The target is a thioredoxin family protein from Aquibacillus.

Target sequence: MREINVTQFEQVANQSLVFIFVHTPFCGTCKLARKMLETLEEVNDNYHFLTLNGAIAPTLLQQLKIKSVPCLLIIANGQVEQKIYSFESVTNIYHHLQSFTR

Starting binder sequence: SNKEERKEKIIAKRIEDYREIFLDVVGSEEEAEEITEEMAEEATELVEEEGAEDEAEIDEAFIKVFPKYIRKVKNR

Predicted starting complex, target first:
Amino acid sequence: MREINVTQFEQVANQSLVFIFVHTPFCGTCKLARKMLETLEEVNDNYHFLTLNGAIAPTLLQQLKIKSVPCLLIIANGQVEQKIYSFESVTNIYHHLQSFTR
Amino acid sequence: SNKEERKEKIIAKRIEDYREIFLDVVGSEEEAEEITEEMAEEATELVEEEGAEDEAEIDEAFIKVFPKYIRKVKNR
């Protein structure tokens, strides 16, 4: 998965569909969440997750009203359509993604 | 014990979870069942080898094994 910064976020957020995983260093639950997303990239070639280190982007996280990490942002046509905080299973995330990739 | 019973339930749930994904990818119930059984045997063995007990540890075992099998069906 490719890490982006705040400037790159602004560039990609206007795309028709983009998935951004927001994490911070030393987040234990972020490690498993990252592995789940990497697993999903194996399932479908259209699943491409960008990553954003929230520790270096506090103003952006505040503007996006991100409550906690890990968080998967689903952004469509410049709008945040969903913020997913629950990484209960690969299948749970898979079902969320299917609603956007049809 | 209750701990072993809970572990078995978590494993069974994950096998069905991944079966659902395989079915979507291959489009055949027969192929999905076959590949899921192969993956489930390897993943369950890994759970035992690593001494995985809680849901996160069991999930990690399945995550380690799953890519091999998804690649196998996508390359057919």
């Amino acid at each position: 998965m490719r890490e982006i910064n705040v400037t790159q976020f602004e560039q990609v957020a206007n795309q028709s569909l983009v998935f951004i995983f927001v994490h911070t260093p030393f987040c234990g639950t972020c490690k498993l969440a990252r592995k789940m997303l990497e697993t999903l990239e194996e399932v479908n070639d259209n699943y491409h997750f960008l990553t954003l280190n929230g520790a270096i982007a506090p103003t952006l996280l505040q503007q996006l009203k991100i409550k906690s990490v890990p968080c998967l942002l689903i952004i469509a046509n410049g709008q945040v359509e969903q913020k997913i905080y629950s990484f209960e299973s690969v299948t749970n995330i898979y079902h969320h993604l299917q609603s956007f990739t049809r | 014990s209750n701990k072993e019973e809970r572990k078995e339930k978590i494993i069974a749930k994950r096998i069905e979870d991944y079966r659902e994904i395989f079915l979507d990818v291959v489009g055949s119930e027969e192929e999905a069942e076959e590949i899921t059984e192969e993956m489930a045997e390897e993943a369950t063995e890994l759970v035992e080898e690593e001494g995985a007990e809680d849901e996160a540890e069991i999930d990690e075992a399945f995550i380690k094994v799953f890519p091999k099998y998804i690649r196998k069906v996508k390359n057919r």

All structures and effects on binding described here are computational predictions, not measurements.

The first trial makes the substitution E60R in helix 3 of the binder, which is predicted to be harmful. The glutamate forms a salt bridge with target K35, whereas arginine only grazes target L32, and binder I63 also loses its packing against K35. A positive charge is probably ill suited to a site beside a lysine. The starting design remains the baseline.

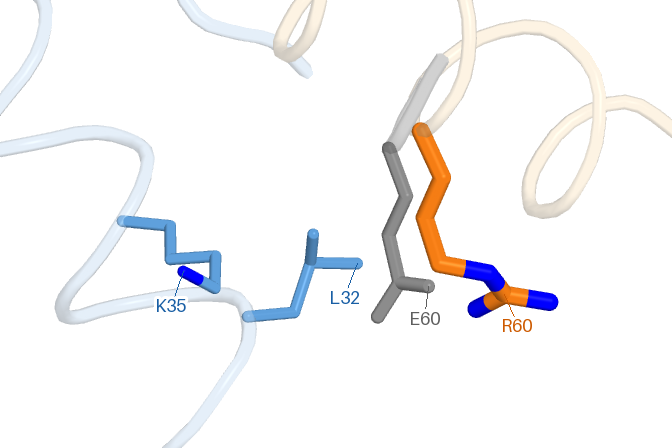
E60R beside target L32 and K35, with the old side chain in gray, the new one in orange and target residues in blue. Dashes in these pictures mark polar contacts in a single prediction; the text goes by what most predictions agree on, which may be fewer bonds.

D17S, in helix 1, is predicted to be very damaging. Serine keeps the backbone hydrogen bond to target T91 but loses the aspartate's packing against that residue, and binder I63 parts from target V90. The shorter side chain seems unable to cover T91, and the aspartate stays.

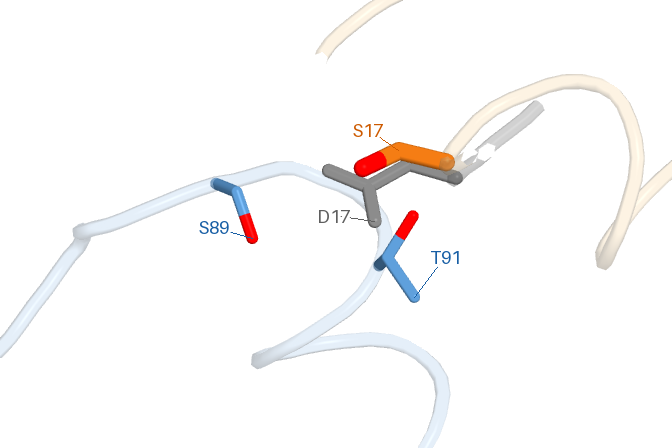
D17S with target S89 and T91.

The substitution I63F, in helix 3, is predicted to be helpful. Isoleucine rests against target K35, M36 and V90, and the phenyl ring extends that footprint to L32 and T39. Binder Y18 and I21 also settle onto target T91, and binder F66 onto V90. Broader nonpolar contact apparently outweighs the loss of the salt bridges to target K35 and D45 and the backbone hydrogen bond to T91. This design becomes the baseline.

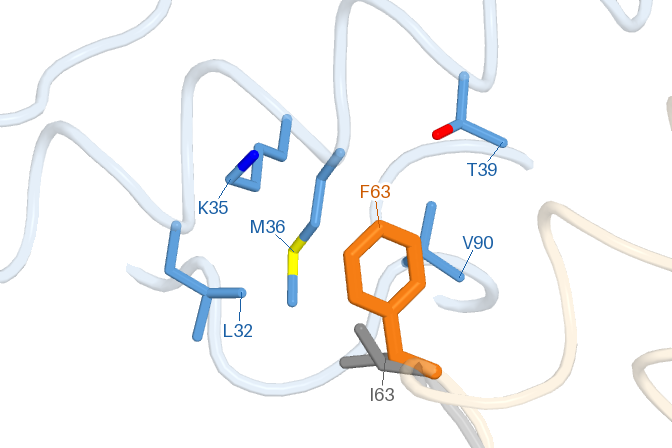
I63F among target L32, K35, M36, T39 and V90, with the old binder laid onto the new pose.

Pairing F63K with K74A is predicted to be severely harmful. The variant cannot be placed reliably on the target, so its contacts are unknown. Binder K74 only brushes target E42 and V43 in the baseline, which makes a charge at the largely nonpolar site of F63 the likelier cause, although neither substitution is tested alone. Both are discarded.

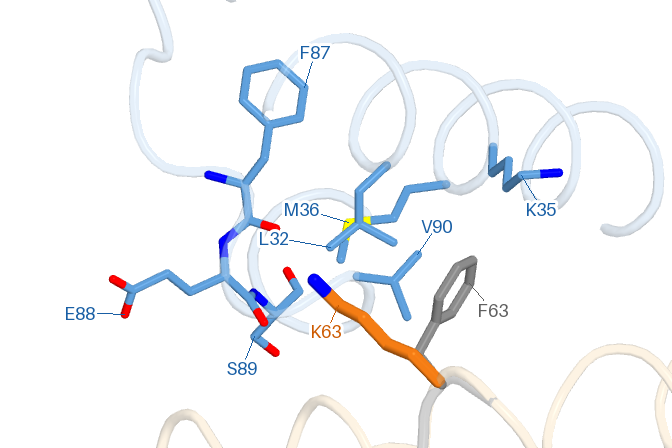
F63K laid onto the earlier pose, near target residues including L32, K35, M36 and V90.

The next trial combines Y18S, F63L, I70M and R71A, and is predicted to be highly damaging. No dependable binding arrangement emerges. In the baseline, binder Y18 covers target V90 and T91, F63 covers the patch around target M36, and I70 and R71 meet target E42, the latter through a salt bridge. With so much altered at once, the loss cannot be traced to one position, and the set is dropped.

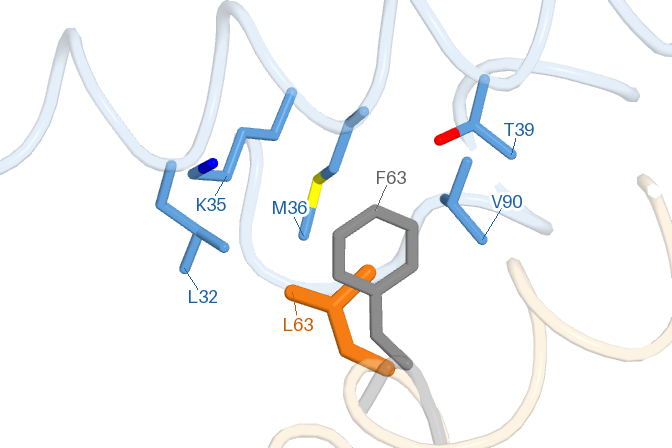
F63L superimposed on the earlier pose, with target L32, K35, M36, T39 and V90.

On its own, F66I in helix 3 is predicted to be harmful. The ring spans target T39, V43 and V90, while isoleucine makes only glancing contact with T39. New contacts appear elsewhere, including a hydrogen bond from binder R14 to the backbone of target E88, but binder Y18 and I21 leave target T91. The position appears to need reach as well as hydrophobicity, and F66 is retained.

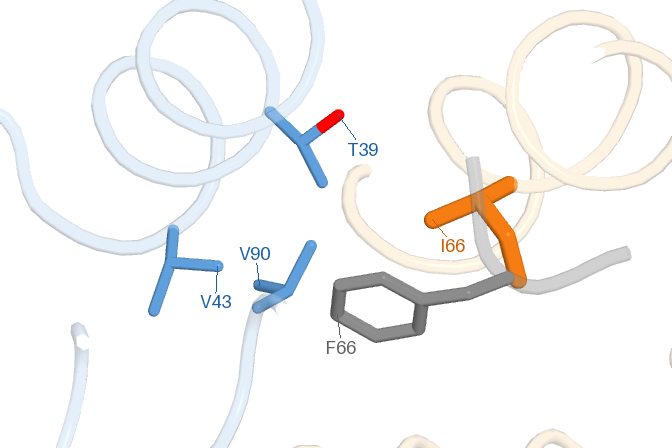
F66I facing target T39, V43 and V90.

Together, E5R, Y18I, E20S and D59E are predicted to be strongly damaging. The modelled complex is too uncertain for its contacts to be read. In the baseline, binder E5 has no lasting partner, E20 skims target H95, D59 rests on target S89, and Y18 lies against target V90 and T91. Losing the tyrosine ring is a plausible but unproven cause. The baseline is unchanged.

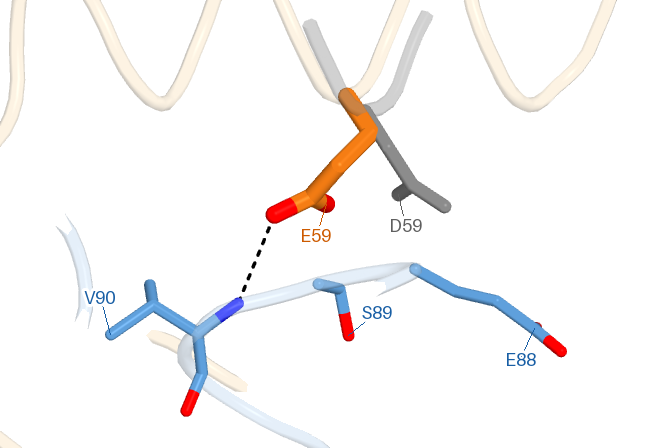
D59E next to target E88, S89 and V90.

A trial of E20A, D24W, F63W and K74M is predicted to be very harmful. Again the binder finds no reliable placement. D24W removes a carboxylate that hydrogen bonds to target Y94 and Q98, and F63W may overfill the site around target M36, whereas binder E20 and K74 have only light contacts to lose. Either tryptophan could be responsible, and none of the substitutions is kept.

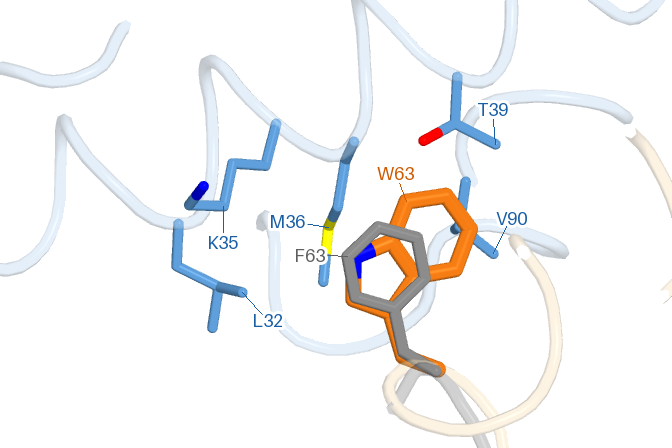
F63W overlaid on the earlier pose, with target L32, K35, M36, T39 and V90.

The combination of E8R, D59E, F63I and P67I is predicted to be advantageous. Glutamate 59, one methylene longer than aspartate, keeps the packing on target S89 and adds a hydrogen bond to the backbone of target V90. Isoleucine 63 covers less than the ring, holding target M36 and V90. Binder I67 meets target T39 as proline does, and position 8 stays out of steady contact. The new hydrogen bond may explain the gain, but its effect is not isolated. All four substitutions enter the baseline.

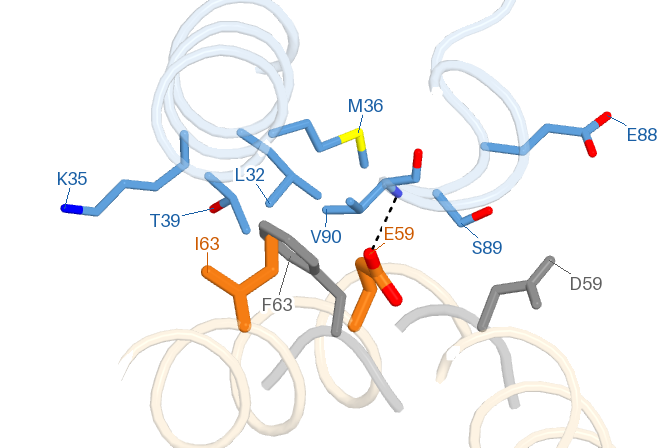
F63I and D59E with target L32, K35, M36, T39 and E88 to V90.

K13R, D24E, E59D and E60A, made together, are predicted to be highly harmful. Binder position 13 has no stable contact either way, and E24 preserves the hydrogen bonds to target Y94 and Q98 but no longer packs against Y94. The shortened D59 leaves target S89 and V90 for L32, which binder A60 scarcely reaches. Binder Y18 and I21 also lose target T91. Several losses may add up here, and the baseline stands.

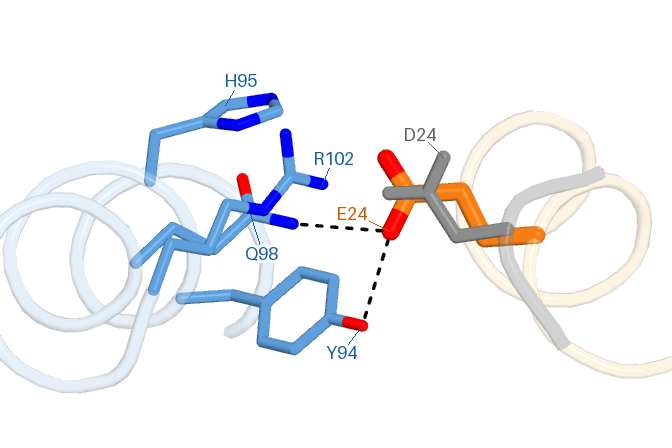
D24E with target Y94, H95, Q98 and R102.

Introducing R14F with E60N is predicted to be severely damaging. The arginine lightly touches target E88 and S89, while phenylalanine finds no steady partner, and position 60 shifts from target L32 to K35. Helix 1 gains some contacts, but its D17 and Y18 stop packing against target T91, and D24 loses its hydrogen bond to target Q98. This rearrangement may account for the cost, and the pair is set aside.

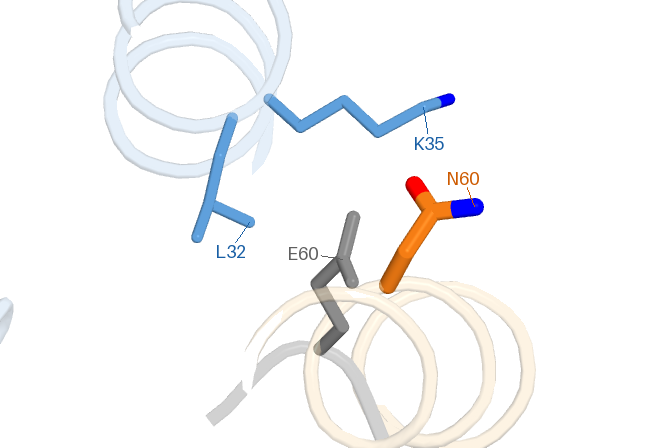
E60N near target L32 and K35.

The pair E50L and E59N is predicted to be harmful. Binder position 50, in helix 2, makes no persistent target contact. Asparagine 59 gives up the packing on target S89 and the hydrogen bond to the V90 backbone, and merely brushes M36 and E88. Binder E60 trades target L32 for a salt bridge with K35. The result suggests that glutamate's reach matters at position 59, and neither substitution is adopted.

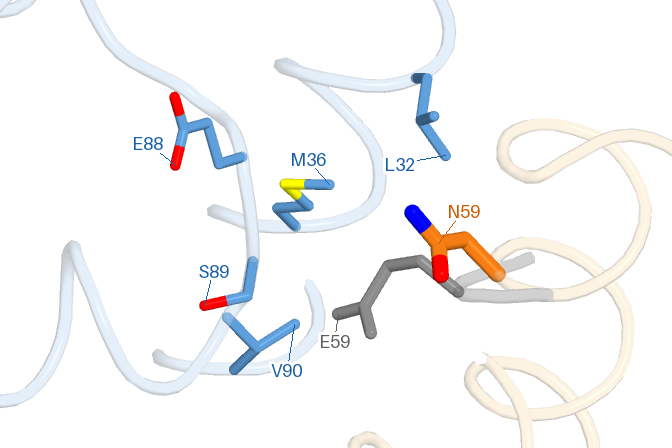
E59N with target L32, M36, E88, S89 and V90.

M39F in binder helix 2, together with A56P in helix 3, is predicted to be helpful. The contacts explain little: position 39 has no steady partner, and position 56 only grazes target L32 before and after. Elsewhere, binder R14 gains a hydrogen bond to the backbone of target E88, while binder I67 loses target T39. Better internal packing or a stiffer backbone is conceivable. Both substitutions join the baseline.

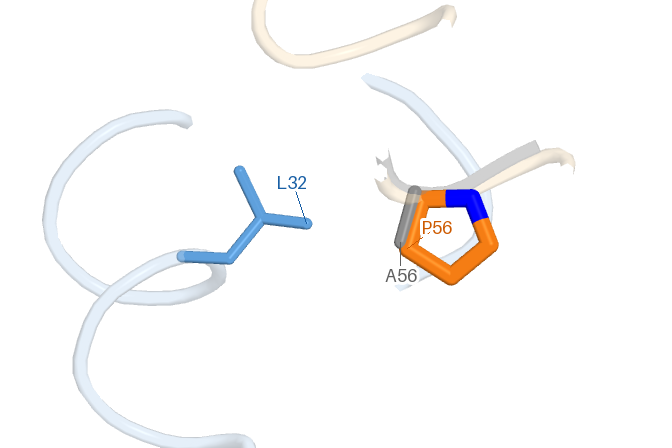
A56P beside target L32.

The single substitution I63T is predicted to be strongly damaging. In this baseline the isoleucine lies against target K35, M36 and V90, and threonine retains only K35. New packing of binder I67 on target T39 and E42 does not compensate. A smaller, more polar side chain probably makes a poor cover for methionine and valine, and I63 stays.

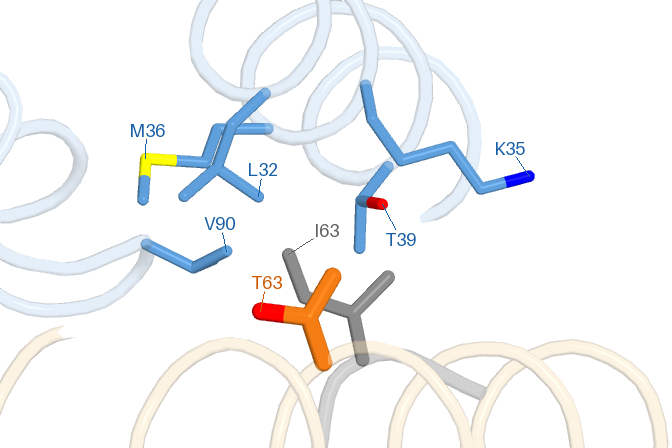
I63T among target L32, K35, M36, T39 and V90.

Combining I63Q with R71H is predicted to be very harmful. Glutamine holds target V90 but loses K35 and M36. Histidine offers target E42 a hydrogen bond in place of the arginine's salt bridge and packing. A polar amide on a nonpolar patch and a lost charge pair could each contribute, and the baseline is kept.

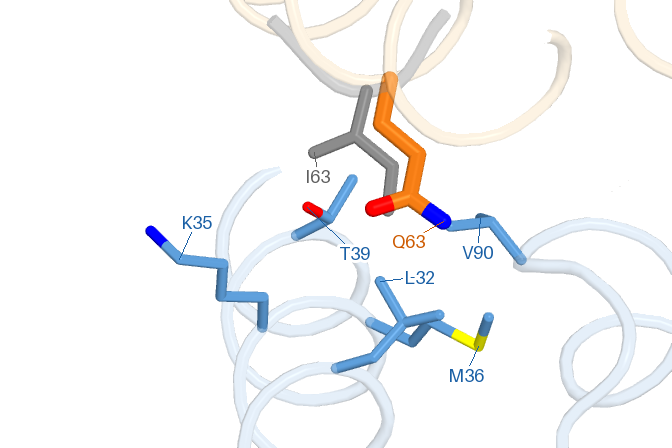
I63Q facing target L32, K35, M36, T39 and V90.

Y18K with I63L is predicted to be damaging. Leucine preserves the isoleucine's contacts and adds target T39, whereas lysine keeps target V90 but loses the tyrosine's contact with T91. This points tentatively to position 18, although binder F66 also loses target V43, so the leucine cannot be cleared. Neither is carried forward.

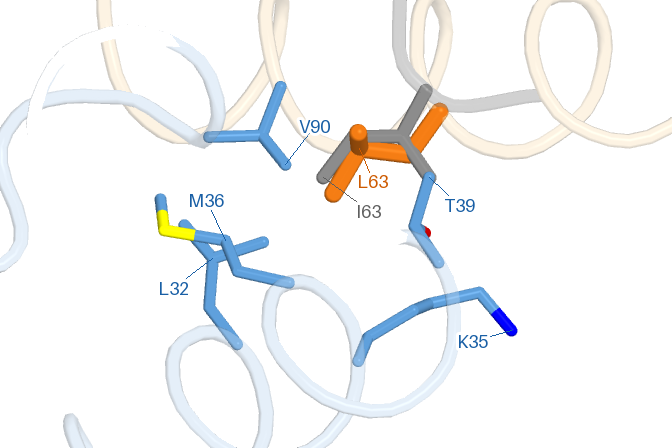
I63L with target L32, K35, M36, T39 and V90.

The set I15T, E49K, E53D and V65A is predicted to be tolerated, with essentially no net change. None of these binder positions touches the target consistently, before or after. The salt bridge from binder K74 to target D45 disappears, which suggests that it contributes little. With nothing gained, the baseline stays as it is.

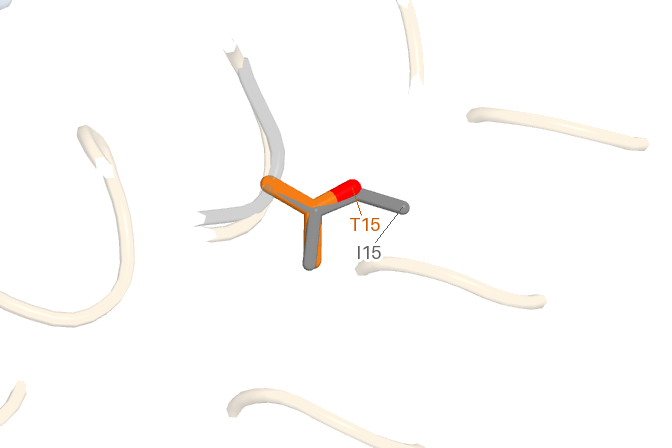
I15T, with no target residue close enough to be drawn.

Making P56A and E59D together is predicted to be harmful. Position 56 skims target L32 with either side chain. Aspartate 59 again abandons target S89 and the V90 backbone for L32, while binder E60 loses L32 and binder Y18 loses target T91. This agrees with the other trials that shorten E59, though removing the proline may also matter. Both substitutions are rejected.

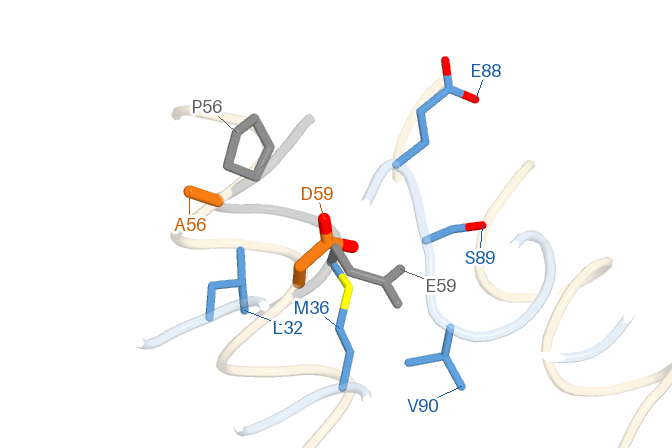
E59D and P56A with target L32, M36, E88, S89 and V90.

The best design overall is the baseline established by M39F and A56P. It differs from the start by E8R, M39F, A56P, D59E and P67I, its interface is modelled with confidence, and it is predicted to bind far better than the starting design.

Final binder sequence: SNKEERKRKIIAKRIEDYREIFLDVVGSEEEAEEITEEFAEEATELVEEEGAEDEPEIEEAFIKVFIKYIRKVKNR

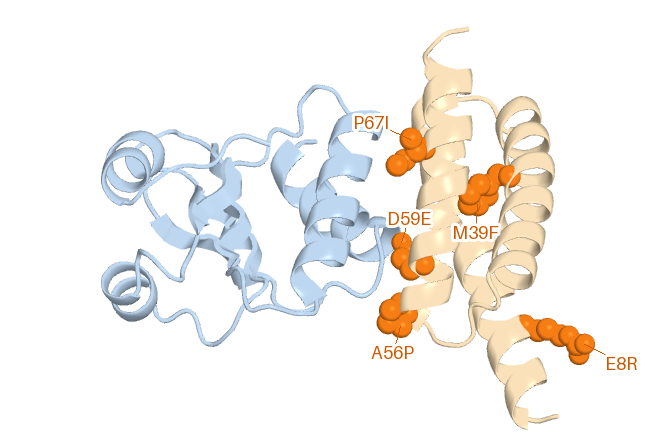
The whole final complex, with the target in pale blue, the binder in pale orange and the side chains that differ from the start as orange spheres.

Against this target, the predictions favor a nonpolar center supplied by binder helices 1 and 3. Position 63 needs a substantial hydrophobic side chain, such as isoleucine or phenylalanine, over target M36 and V90. Position 66 prefers phenylalanine to isoleucine over target T39 and V43. Binder Y18, I21 and I70 extend this surface across target V90, T91, Y94 and V43, although none is tested alone.

Around that center, the predictions favor aspartate over serine at binder position 17, against target T91. Evidence from combined substitutions also supports binder E59 reaching the backbone of target V90, E60 beside target L32 and K35, D24 facing target Y94 and Q98, and R71 paired with target E42. The changes they advise against are a polar or charged residue at position 63, a positive charge at 60, a shorter side chain at 59, and removal of the aromatic rings at 18 and 66.